Sequence edits in a minibinder against a bacterial nuclear transport factor 2 family protein

Target sequence: MPENNNPNEIQILKALSAAWDQTLASNDAEAIDRFMADDWAIVSEHGAMTKEKFLAMVASGDLTHETFKGEIISVRQYGEVAVLSGRVKNNGHYKSQPFSSDEWTTDVFVKRNGTWLCVHSHITAVKPA

Starting binder: MIKKLKTKSGTPVHLVLVKQKKGGEYSFNFSPEGVAVFEKLSKKVKKLFKEGKTVDETFEILKDEMAAIEEKNSDLLNEIIVALILMLQ

Computed backbone of the complex, before any changes:
Amino acid sequence: MPENNNPNEIQILKALSAAWDQTLASNDAEAIDRFMADDWAIVSEHGAMTKEKFLAMVASGDLTHETFKGEIISVRQYGEVAVLSGRVKNNGHYKSQPFSSDEWTTDVFVKRNGTWLCVHSHITAVKPA
Amino acid sequence: MIKKLKTKSGTPVHLVLVKQKKGGEYSFNFSPEGVAVFEKLSKKVKKLFKEGKTVDETFEILKDEMAAIEEKNSDLLNEIIVALILMLQ
């Protein structure tokens, strides 16, 4: 299916990604949940993680973010599927150990029942200059 | 000036004229014009939600008004949409 960008959809997808970033910085698991499909998963150099495990870590306080700043590089829409490429700089704590990350991101959104939800995320570390 | 609002989960959202806020809440650094635009649009969005519209339907209905705001200040519109999404989901 070829790319078929609708300007209003692109604007909404960018705003959804930015709002999701804000909820990640808020550490509010219920707010974060609303942007994610039930079958969402994330893949990184550390492997794969399900939505349930991710949100459990947020809810317990095992994972917190103090900042979470994303920049959208591109949004490509293929009907009711969209691929968002971006870069996220964040810092937080994992089990009380501080971390700071700079990551290339890919987020796949699917429109389900008139609502865009993220079904999959992939991150890779940005290489130092 | 700070206008205090909440998400459905109860997380505070502040529409501030200047300055960032601490984590655990949402803060937007709006000018007085930005606060006025947000309040106008939020009234319309709330009415449409009360009538049963989805998020997608609501923003489609408002697209021409939003385009006019974007033409004058696209960064403002982008932040207003984020604030609207956070308040209504």

All structures and binding changes described here were predicted by computation, and none was measured.

1. The binder edits G34L, T54S and E60D reduced predicted binding. In the parent (the best design so far), E60 hydrogen-bonded to target N8, T54 grazed target G114, and G34 made no lasting contact. The shorter aspartate may have fallen short of N8, but the variant had no reliable pose in which to check this.

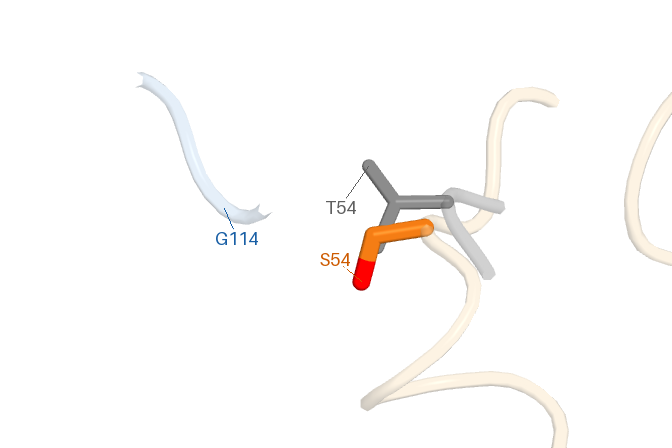
T54S near target G114, overlaid on the parent's pose, with the old side chain gray, the new one orange and target residues blue. Each close-up shows one of several predicted models, with close polar atoms joined by dashes; the description keeps to bonds found in a majority of the models.

2. Predicted affinity decreased with K63N, L77F and I85V, and the binding mode became uncertain. Binder K63 and L77 had only brushed target N8 and Q11, whereas I85 had sat against target A15, L16, A19 and F35. Valine, one carbon smaller, may have underfilled this hydrophobic patch.

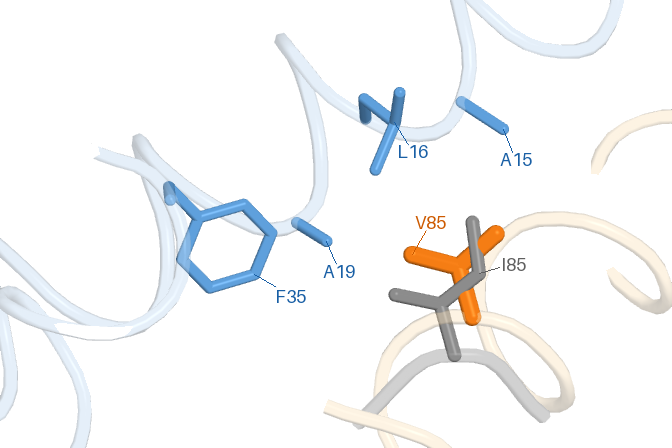
I85V with target A15, L16, A19 and F35.

3. D56N, I85E and Q89Y were predicted to destabilize the complex, and no dependable pose emerged. Neutralizing binder D56 ruled out its salt bridge to target K111, while glutamate put a charge where I85 had met nonpolar side chains. Tyrosine replaced a glutamine that lay against target R34. Any of these could have contributed.

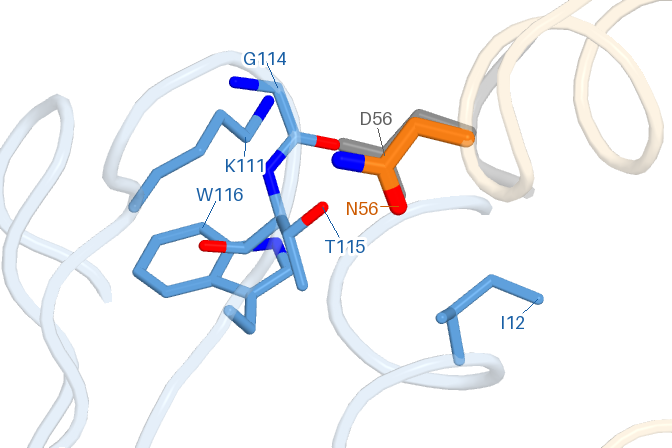
D56N overlaid on the parent's pose, near target I12, K111, G114, T115 and W116.

4. With Y26L, F59I and E70D, predicted binding was reduced. Binder Y26 had covered target Q22, T23 and S26, F59 had rested on target I12, and E70 had only skimmed target Q11. Losing two broad aromatic rings plausibly cost packing, although the variant could not be placed with confidence.

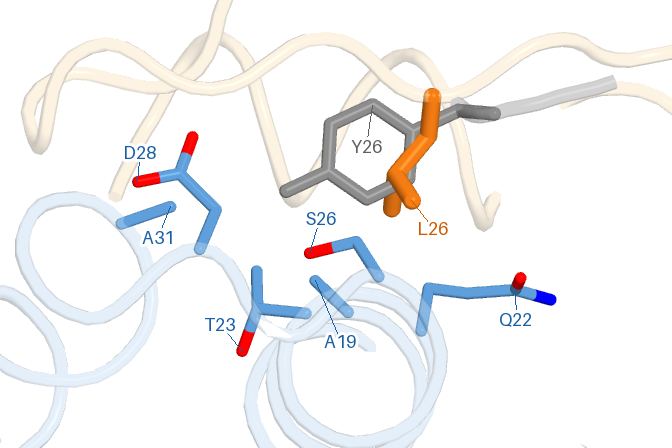
Y26L overlaid on the parent's pose, near target Q22, T23 and S26.

5. The pair Y26P and F59Y was predicted to diminish binding and left the pose unresolved. Proline lacks a backbone NH and may have disturbed the binder's third strand, while tyrosine added a polar hydroxyl to the ring facing target I12. After these five designs, the starting sequence was still the parent.

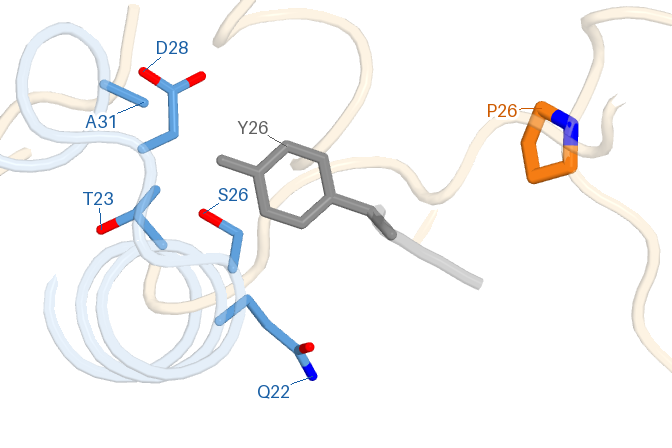
Y26P overlaid on the parent's pose, near target Q22, T23, S26 and D28.

6. I81L alone greatly increased predicted affinity and was carried forward. In the binder's third helix, isoleucine had contacted target Q11 and A15; leucine kept both and also reached I12. The two side chains are equal in size, so leucine's more distant branch point probably fitted the target helix better. Its greater helix propensity may also have helped.

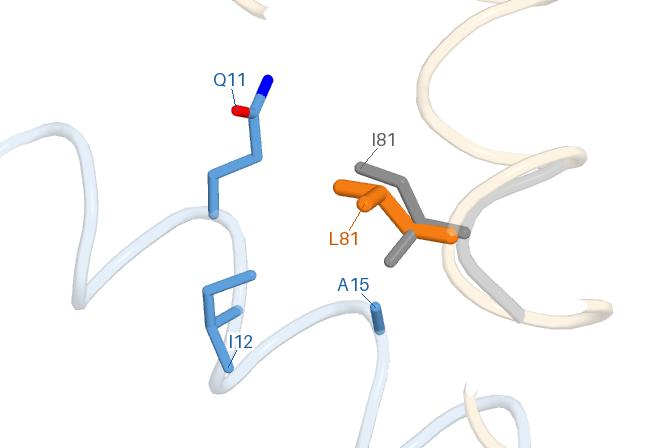
I81L with target Q11, I12 and A15.

7. K4H and N78D improved predicted binding, giving a new parent. Binder position 4 stayed off the interface, and D78, like N78, only grazed target Q11. Elsewhere, binder K22 settled against target D28, Q89 hydrogen-bonded to the backbone of target A31, and K21 neared the like-charged target R34. Hydrogen bonds from binder S9 and T11 to target D28, and from Y26 to target S26, disappeared. The edited residues' own contacts did not explain the gain.

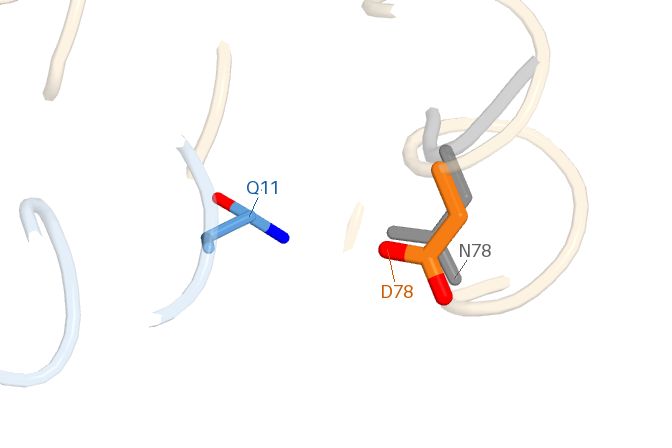
N78D with target Q11.

8. L81F and V82M were predicted to destabilize the complex severely. In the parent, binder L81 lay against target Q11 and A15, and V82 against target A15, A18 and A19. Alanines allow a close approach between helices, so bulkier side chains may have pushed the two apart. No reliable pose was available to confirm this.

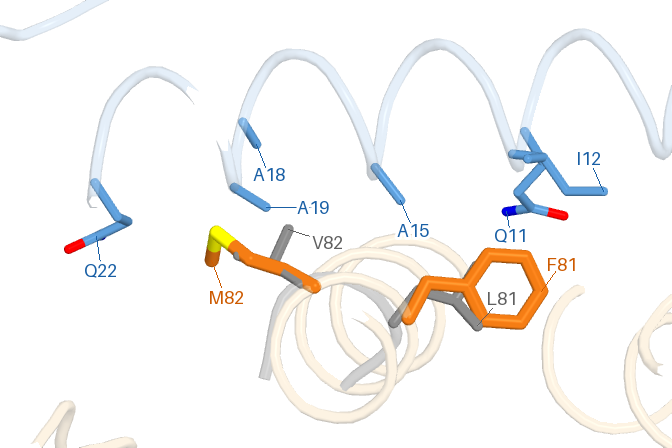
L81F and V82M with target Q11, I12, A15, A18 and A19.

9. Predicted affinity decreased sharply with K21R, K22F and Q89D. In the binder, R21 kept the lysine's salt bridge to target E30, F22 lay against E30 instead of D28, and I85 gained a backbone hydrogen bond to target R34. D89, however, lost the glutamine's hydrogen bond to target A31 and its packing with A31 and F35. That detached chain end was a plausible cause, though it was not tested alone.

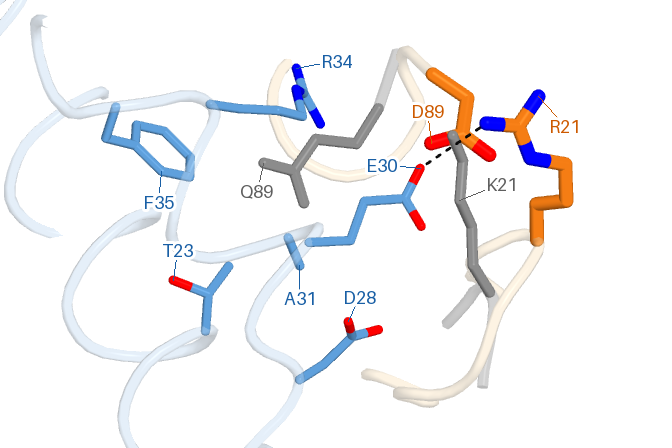
Q89D and K21R with target E30, A31, R34 and F35.

10. F28E and L81R greatly reduced predicted binding, leaving no credible pose. Binder F28 had lightly touched target Q22, and L81 had rested on target Q11 and A15. Both edits replaced hydrophobic side chains with charged ones, which are costly to shield from water.

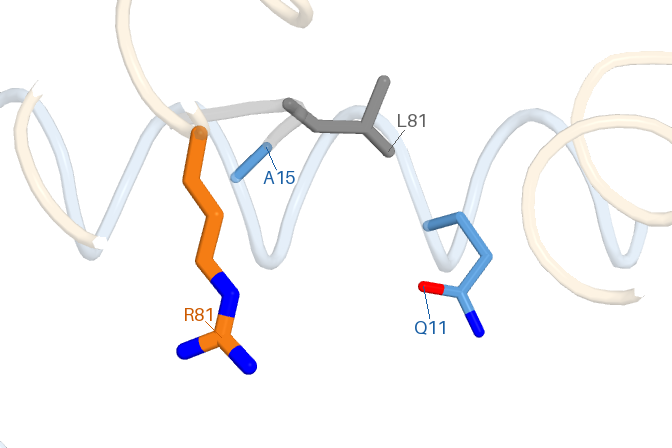
L81R with target Q11 and A15.

11. On its own, F28T was predicted to diminish binding substantially. The binder lost its light contact with target Q22, and K22 left target D28. So small a direct contact hardly explained the effect. The ring may have supported the binder's strand and adjoining loop, a role that glutamate in the previous design would also have filled poorly.

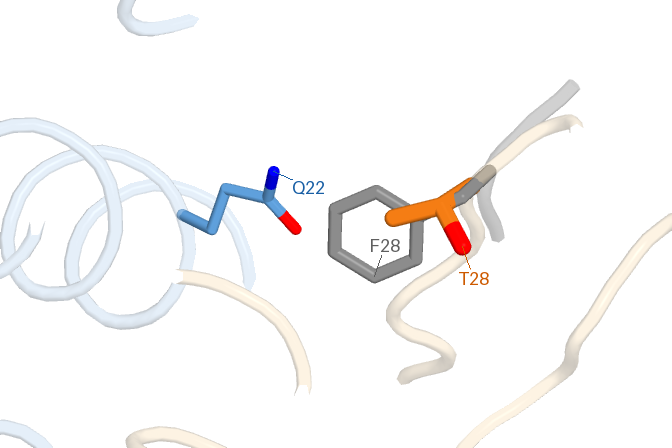
F28T with target Q22.

12. Q20N, L81G and I85Q caused a large decrease in predicted affinity, with no well-defined pose. Binder Q20 had been marginal, just reaching target S26. Glycine removed the side chain facing target Q11 and A15, and glutamine brought a polar amide to the patch around target L16 and F35. Together these probably weakened the third helix's hydrophobic face.

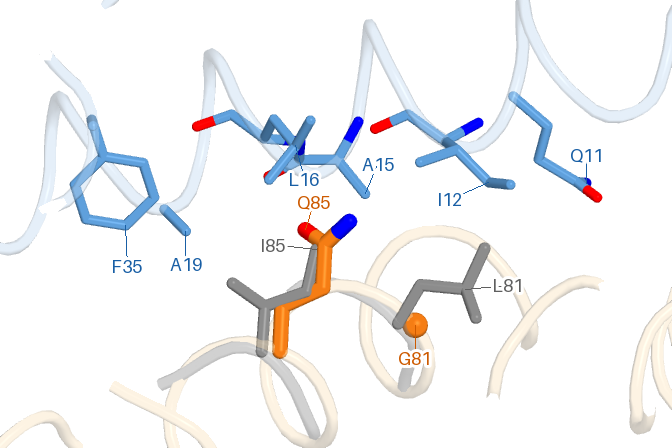
I85Q and L81G overlaid on the parent's pose, near target Q11, A15, L16, A19 and F35.

13. Predicted binding was strongly reduced by K21Q and E70F. Binder K21 had formed a salt bridge with target E30, and E70 a hydrogen bond with target Q11; neither replacement held a contact. Binder Y26 also slipped off target T23. A new salt bridge from binder K19 to target D28 apparently did not compensate.

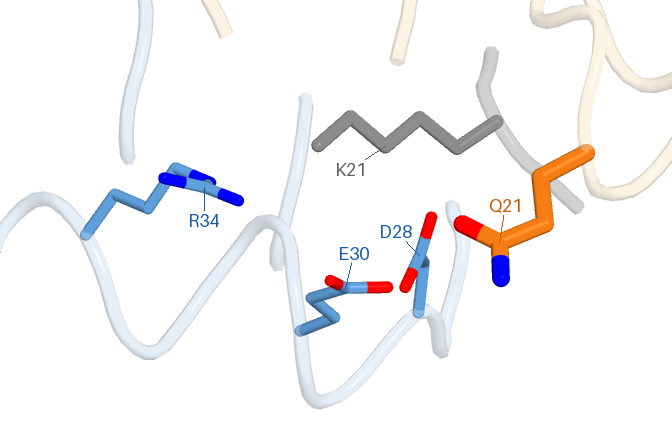
K21Q with target D28, E30 and R34.

14. L5M, L17K and Y26F were predicted to boost binding, and this design became the parent. Binder positions 5 and 17 remained off the interface. F26 covered target Q22, T23 and S26 as tyrosine had, suggesting that the hydroxyl was dispensable. Binder Q20, F28 and T54 gained packing with target A31, Q22 and G114, respectively, while K22, L77 and L81 lost it with target D28, Q11 and A15. No single edit could be credited.

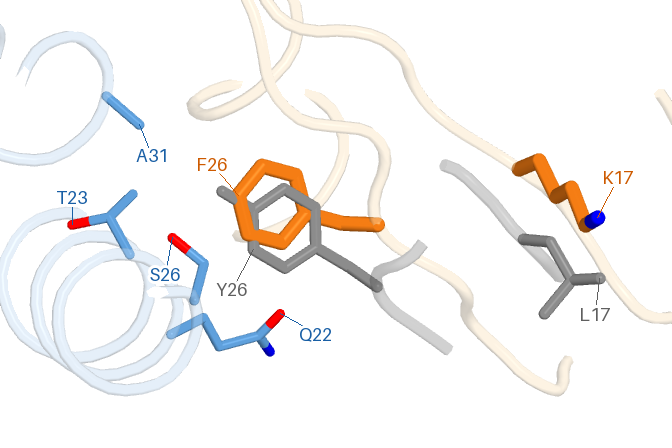
Y26F and L17K with target Q22, T23, S26 and A31.

15. V55T and F59T were predicted to destabilize the complex markedly. In the binder's second helix, V55 had packed with target T115, and F59 had covered target I12 and hydrogen-bonded through its backbone to target N8. Both threonines made only glancing contacts, and binder T54 and K63 lost their packing with target G114 and N8. These more polar side chains seemed to loosen the helix's hold.

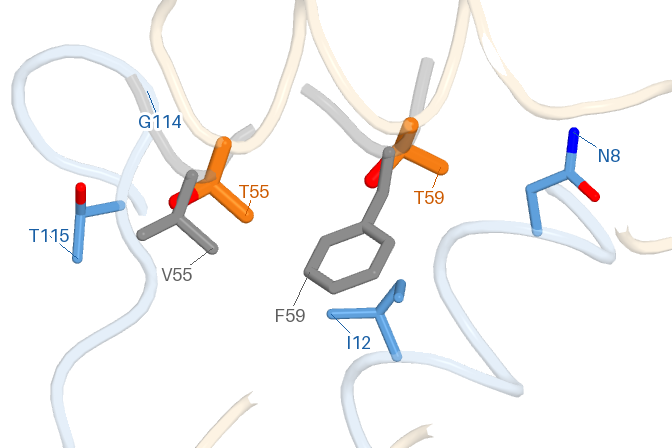
F59T and V55T with target N8, I12, G114 and T115.

16. K22M reduced predicted binding and was not kept. In the binder loop, lysine had sat near the like-charged target R34, whereas methionine only brushed E30 and R34. Removing an apparent repulsion therefore did not help, and the contacts did not show why. Lysine may have suited the acidic surroundings of target D28 and E30.

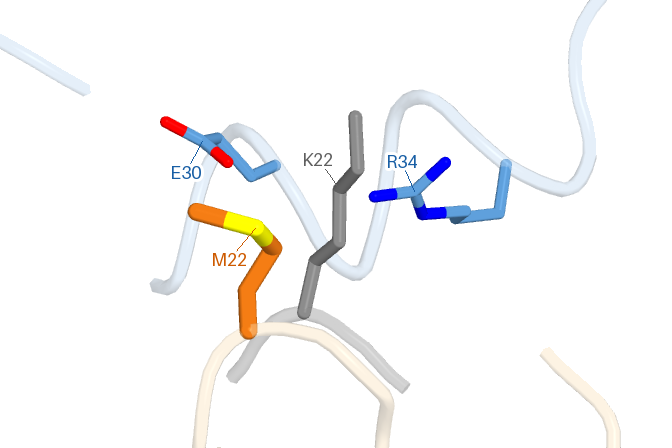
K22M with target E30 and R34.

The best design overall was design 14, carrying K4H, L5M, L17K, Y26F, N78D and I81L. Its interface was modelled with confidence, and its predicted binding was greatly improved over the start.

Final binder: MIKHMKTKSGTPVHLVKVKQKKGGEFSFNFSPEGVAVFEKLSKKVKKLFKEGKTVDETFEILKDEMAAIEEKNSDLLDEILVALILMLQ

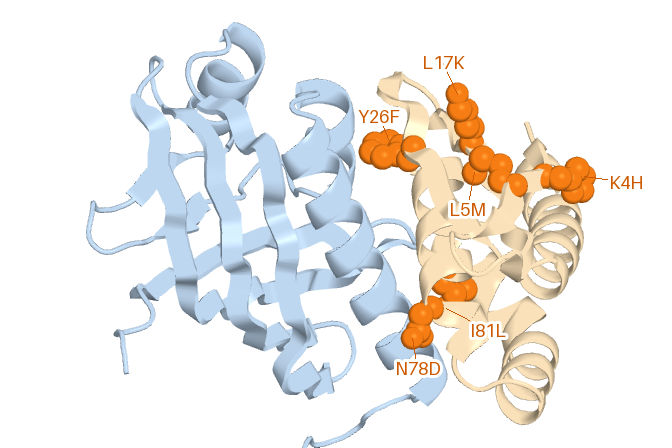
The final complex, with the target pale blue, the binder pale orange and side chains that differ from the start as orange spheres.

Against this target, the predictions favored a closely fitted aliphatic face on the binder's third helix: L81 against target Q11 and I12, and V82, I85 and L86 across the surface formed by target A15, L16, A18, A19 and F35. They also favored aromatic rings at binder positions 26 and 28 beside target Q22, F59 over target I12, and V55 against target T115. Around this core, the preferred design kept binder D56 paired with target K111, E70 with target Q11 and Q89 with target R34, along with lysines at 21 and 22.

The predictions disfavored shrinking these rings, enlarging positions 81 and 82 together, placing polar or charged groups on the hydrophobic face, and removing the polar partners at its rim. Only I81L, F28T and K22M were tested singly, so the other preferences rest on combined edits and modelled contacts.